Mutating an antibody Fv against ferredoxin

The target is ferredoxin from Actinomycetes: MKVHVDFDRCASSGTCVQLVPDVFELGDDGYLYLRDEEPDEDLRDDLDEAAEACPTDAISILEA

The starting Fv (chains numbered sequentially and prefixed H: and L:, with target residues unprefixed): VH: EVQLVESGGGLVQPGGSLRLSCAASGFTFSDYAMHWVRQAPGKGLEWVASIRPSIGLTYYADSVKGRFTISADTSKNTAYLQMNSLRAEDTAVYYCARRIEDTPGGDGFAYWGQGTLVTVSS VL: DIQMTQSPSSLSASVGDRVTITCRASQSIYGYLAWYQQKPGKAPKLLIYSSDNLASGVPSRFSGSRSGTDFTLTISSLQPEDFATYYCQQSGSMVRTFGQGTKVEIK

Every structure and binding outcome here comes from prediction, and none has been measured.

1. With H:R99->L and H:P104->E, predicted affinity declines, so the starting design remains the current lead. Both mutations make CDR-H3 more negative, which may suit this acidic target poorly, but neither design docks reliably enough to tell.

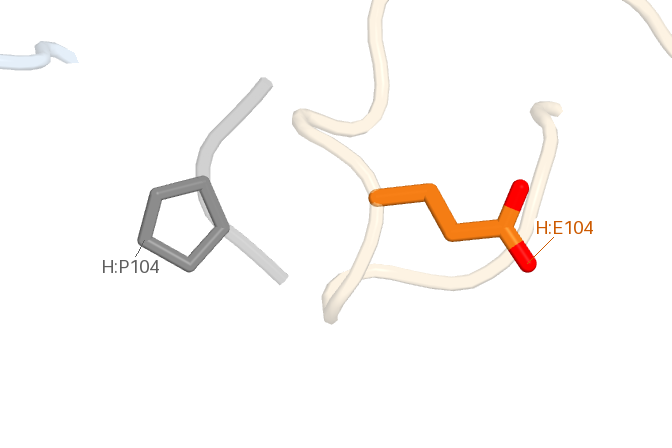
H:P104->E, with the old binder overlaid on the new pose: old side chain gray, new orange, and target residues, blue elsewhere, too distant to draw. The close-ups each come from a single predicted structure, whose polar contacts are dashed; the text counts only contacts that most of the models share.

2. The variant carrying H:R52->N, H:L57->A, H:R99->L and L:Y32->S is predicted to be the weaker binder. Side chains shrink in CDR-H2, CDR-H3 and CDR-L1, but without a dependable pose, contacts cannot explain the result.

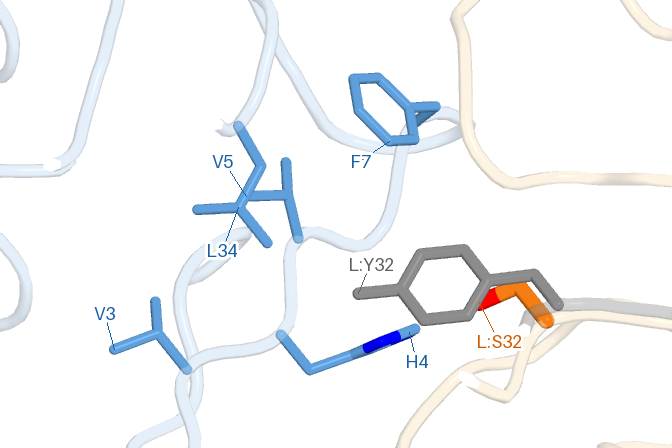
L:Y32->S beside target H4, V5 and F7.

3. If we make L:S93->N, modelled recognition improves, and this becomes the current lead. The Fv now settles into a defined pose. The CDR-L3 asparagine only grazes F7 and Y31, however, so its contacts hardly account for the gain.

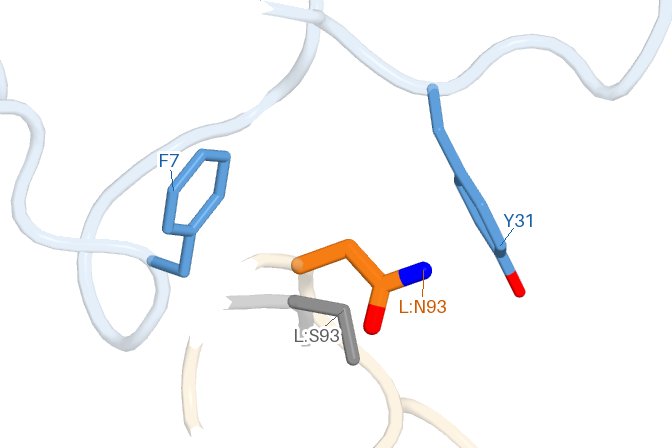
L:S93->N near target F7 and Y31.

4. For L:R96->K, computed affinity falls. The CDR-L3 arginine forms a salt bridge with D8, and with lysine the pose becomes uncertain. Since the charge is conserved, arginine's reach or hydrogen-bond geometry may matter in this particular background.

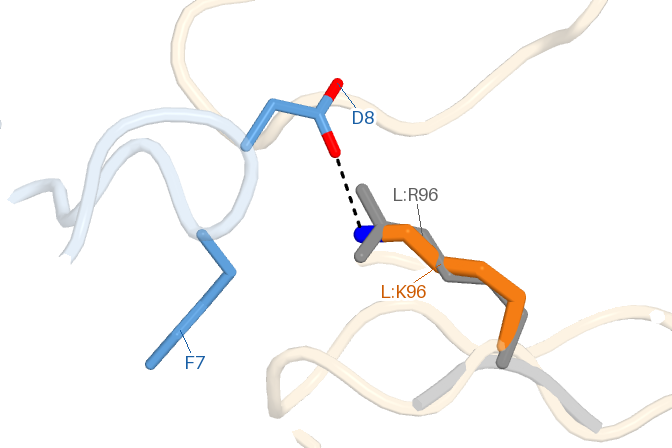
L:R96->K with target F7 and D8.

5. Built from the current lead, the H:G105->R variant is predicted to bind far more weakly. This CDR-H3 glycine hydrogen-bonds to target H4 through its backbone, whereas the mutant has no reliable placement. The loop probably needs glycine's small size or backbone freedom here.

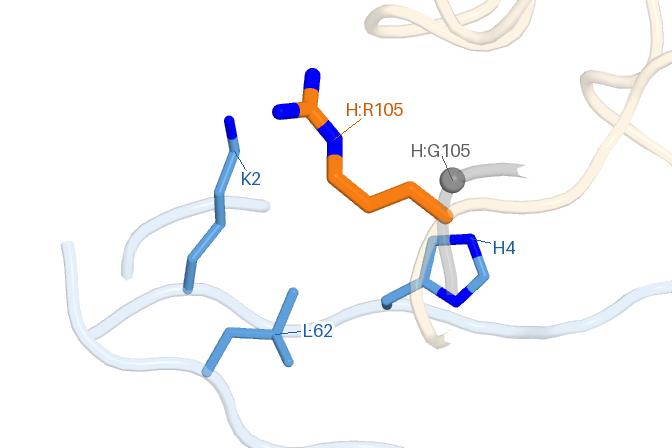
H:G105->R near target K2, H4 and L62.

6. Make H:A33->G, H:G105->N, L:Y30->S and L:Y32->L together, and predicted recognition deteriorates sharply. In the current lead, H:A33 of CDR-H1 rests against D8. In CDR-L1, L:Y30 lies against F7, L34 and E37 and hydrogen-bonds to the L34 backbone, while L:Y32 covers H4 and F7 and bonds to the V5 backbone. Trimming all three while replacing the glycine leaves no clear pose and no single culprit.

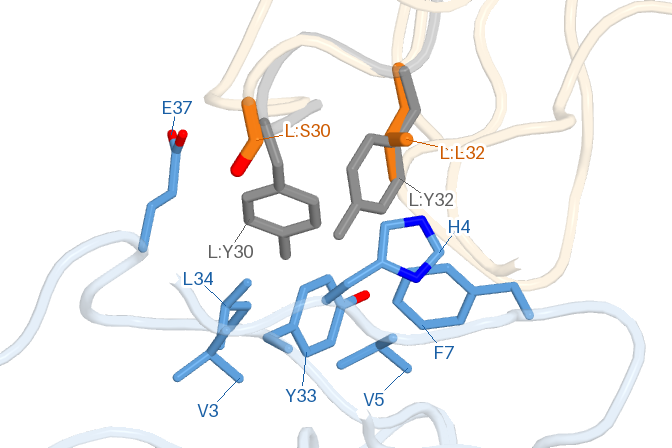
L:Y30->S and L:Y32->L, overlaid on the earlier pose, with target H4, V5, F7, L34 and E37.

7. With H:L57->I and L:Y32->L, modelled affinity drops steeply and docking becomes uncertain. H:L57 contacts R9 and A11, and isoleucine is a conservative replacement. I suspect the tyrosine more, because leucine offers neither a ring for H4 and F7 nor a hydroxyl for V5, though the pair does not isolate it.

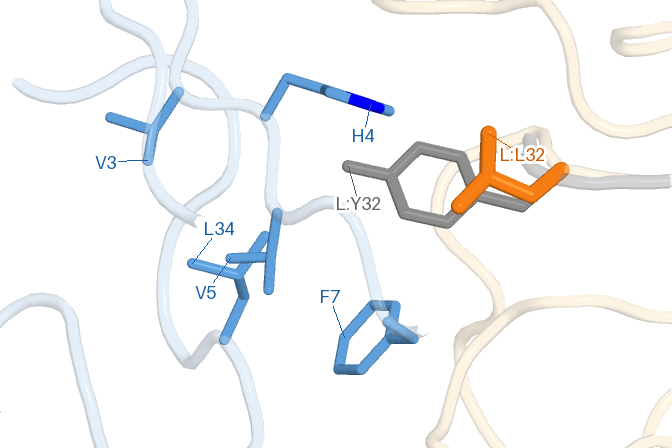
L:Y32->L among target H4, V5, F7 and L34.

8. The variant with H:I55->F, L:Q27->Y and L:Y30->M is the stronger predicted binder and becomes the current lead. In CDR-H2, H:F55 keeps the T56 contact and adds R9. Where glutamine only brushed Y33, L:Y27 of CDR-L1 packs against it and hydrogen-bonds to E25. L:M30 gives up F7 and the backbone hydrogen bond but lies along L34, R35, D36 and E37. Elsewhere, H:L57 reaches C10, framework L:I2 meets Y33, and L:N93 hydrogen-bonds to Y33. The broader footprint plausibly explains the joint gain.

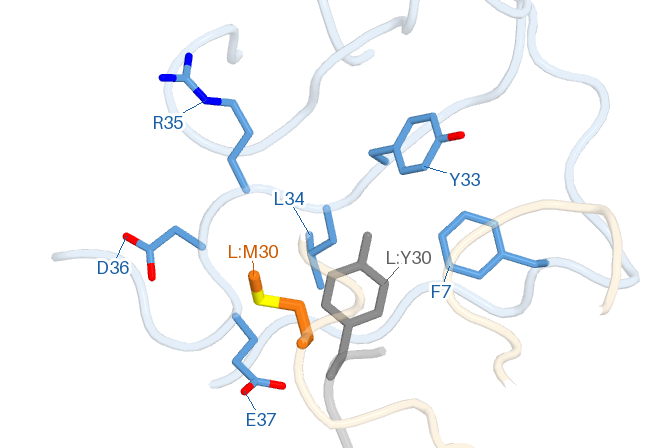
L:Y30->M alongside target F7 and Y33 through E37.

9. If H:H35->Y, H:L57->F, L:V95->I and L:R96->H go in, computed recognition becomes much worse, with no trustworthy pose. D8 had a hydrogen bond from H:H35 in CDR-H1 and a salt bridge from L:R96, and both partners are replaced. The other mutations add bulk where H:L57 meets R9, C10 and A11 and L:V95 meets Y31. Poorer pairing with D8, crowding or both could be responsible.

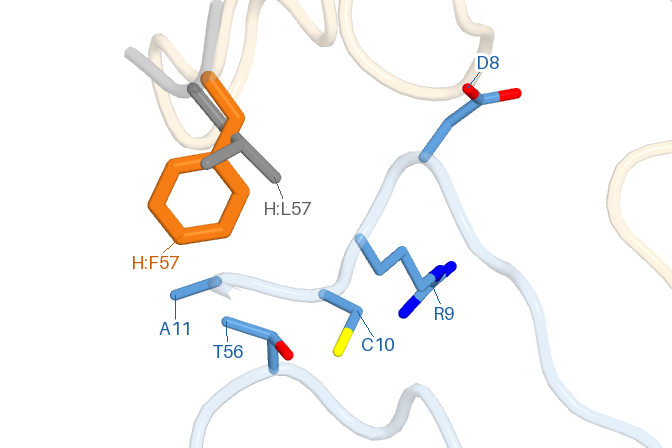
H:L57->F near target R9, C10, A11 and T56.

10. For H:R52->W, H:P104->Q and L:Y32->V, predicted affinity declines greatly. Tryptophan removes a positive charge beside R9 and lies against D8 and R9. Glutamine trades proline's packing on H4 and L62 for a backbone hydrogen bond to H4. Valine scarcely reaches H4 and loses F7 and V5, while contacts elsewhere with C10, Y31 and R35 shift or disappear. The lost packing probably outweighs any electrostatic relief.

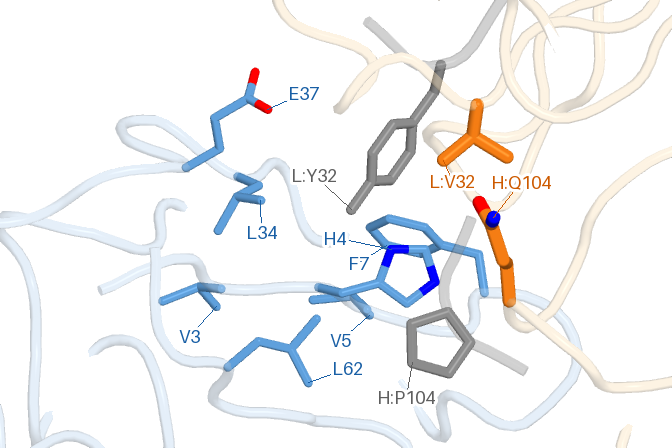
L:Y32->V and H:P104->Q around target H4, V5, F7 and L62.

11. The H:R52->L and L:G31->S variant is expected to bind more strongly and becomes the current lead. Leucine preserves packing against R9 without setting two positive charges side by side. In CDR-L1, glycine merely skimmed E37, whereas serine makes both backbone and side-chain hydrogen bonds to it. L:Y32 also gains a hydrogen bond to H4 and contact with L34. Together these apparently outweigh R9 losing its H:F55 contact and its salt bridge to H:D102.

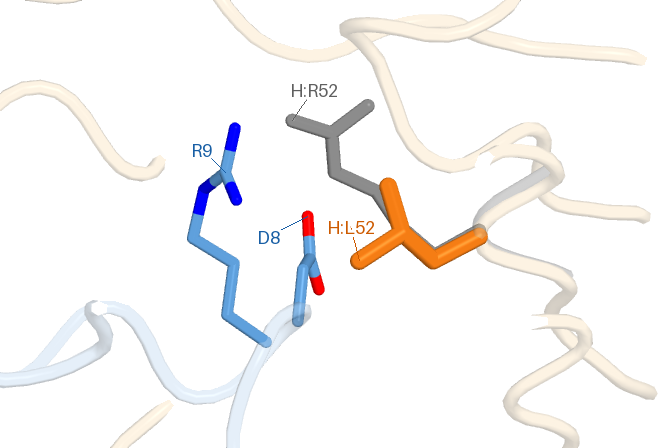
H:R52->L beside target D8 and R9.

12. When L:R96->K is made on this background, modelled recognition is essentially unaltered, and the current lead keeps its arginine. Either residue forms the D8 salt bridge. Compared with trial 4, the more extensive interface may now hold the pose well enough for either cation to serve.

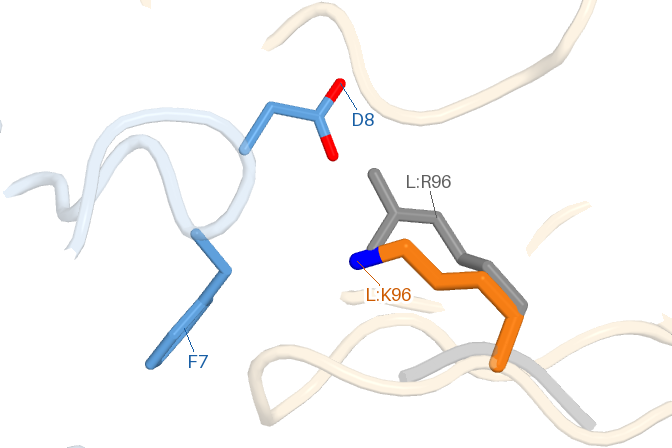
L:R96->K next to target F7 and D8.

13. With H:L57->I, H:R99->K, L:S91->Y and L:R96->K, computed affinity improves, and all four enter the current lead. H:I57 keeps R9 and exchanges C10 and A11 for T56. H:K99 pairs with D6 alone, where arginine bridged D6 and D8, while L:K96 still holds D8. L:Y91 in CDR-L3, like the serine, hardly touches F7. H:P104 adds S60, and H:D107 hydrogen-bonds to H4 as L:Y32 stops doing so. CDR-H3 may be better seated, but no one mutation can take the credit.

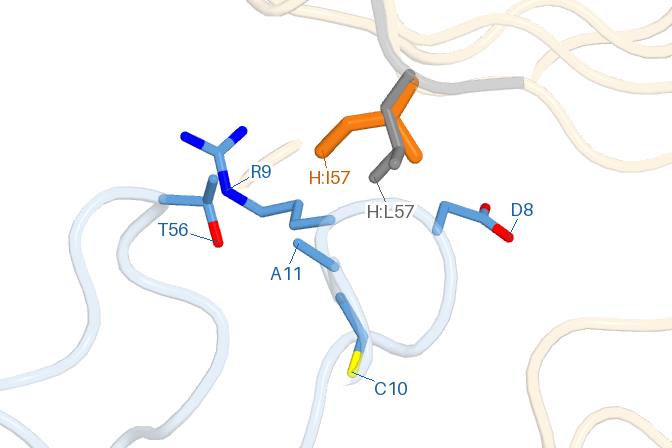
H:L57->I with target R9, C10, A11 and T56.

14. The variant bearing H:L52->E, H:K99->Y and L:Y32->H is by far the weaker predicted binder and docks unconvincingly. Glutamate might have complemented R9, but tyrosine cannot replace the salt bridge to D6, and histidine probably falls short of the V5 backbone. Their separate costs are unknown.

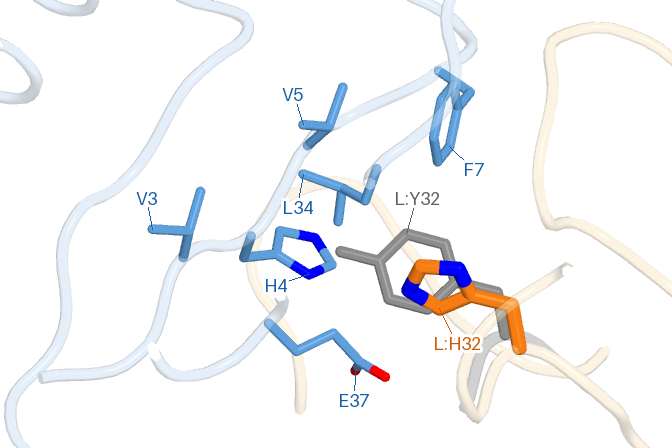
L:Y32->H near target H4, V5 and F7.

15. Should we introduce H:K99->P, L:M30->Y, L:S31->Y and L:N93->S, predicted recognition deteriorates severely and the pose is unresolved. Proline removes the charge facing D6 and may distort CDR-H3. Two tyrosines could crowd the stretch from L34 to E37, and L:N93, which hydrogen-bonds to Y33, is gone. L:Y30 was compatible with a defined pose earlier, so it is a less likely sole cause.

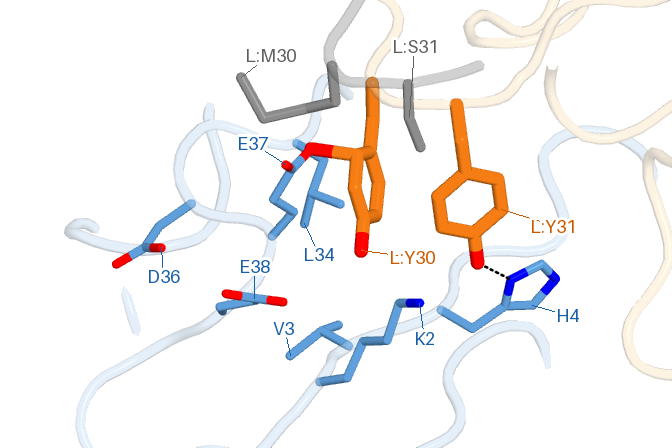
L:M30->Y and L:S31->Y beside target L34, D36 and E37.

16. For H:I57->G and H:P104->A, modelled affinity declines. Neither smaller residue keeps a consistent contact, whereas isoleucine met R9 and T56 and proline met H4, S60 and L62. H:Y59 and L:M94 also lose packing, and H:D102 and H:D107 now sit near the like-charged D6. Lost surface and added repulsion probably both contribute.

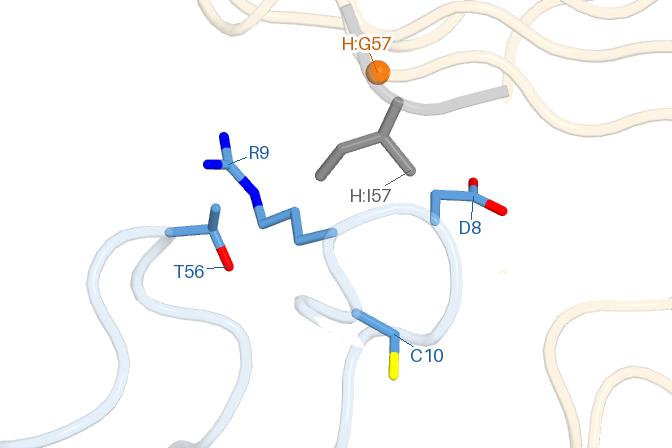
H:I57->G near target R9, C10 and T56.

The best design comes from trial 13 and is predicted to bind far better than the start: VH: EVQLVESGGGLVQPGGSLRLSCAASGFTFSDYAMHWVRQAPGKGLEWVASILPSFGITYYADSVKGRFTISADTSKNTAYLQMNSLRAEDTAVYYCARKIEDTPGGDGFAYWGQGTLVTVSS VL: DIQMTQSPSSLSASVGDRVTITCRASYSIMSYLAWYQQKPGKAPKLLIYSSDNLASGVPSRFSGSRSGTDFTLTISSLQPEDFATYYCQQYGNMVKTFGQGTKVEIK

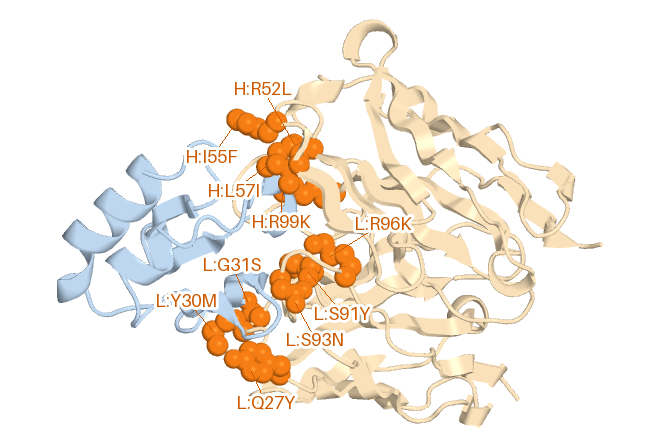
The final complex, with target pale blue, binder pale orange and side chains that differ from the start as orange spheres.

The predictions favor cations facing the target's acids: H:K99 at D6, lysine or arginine at L:96 for D8, and framework L:R66 at E37. Hydrogen bonds from H:H35 to D8 and L:S31 to E37 support these pairs. Around R9 and T56, they favor uncharged, hydrophobic side chains, namely H:L52, H:F55 and H:I57.

The patch around H4, V5 and F7 is best served by tyrosine at L:32, with H:P104, H:G105 and H:D107 alongside. L:Y27 and L:N93 engage Y33, flexible L:M30 follows L34 through E37, and H:Y59, L:M94 and L:V95 pack around Y31.

The models argue against enlarging H:G105, stripping away the packing at H:57 and H:104, removing the positive charge at H:99 or L:96, and replacing L:Y32. Except for the glycine, these cautions rest on combined mutations, so each position's share remains an inference.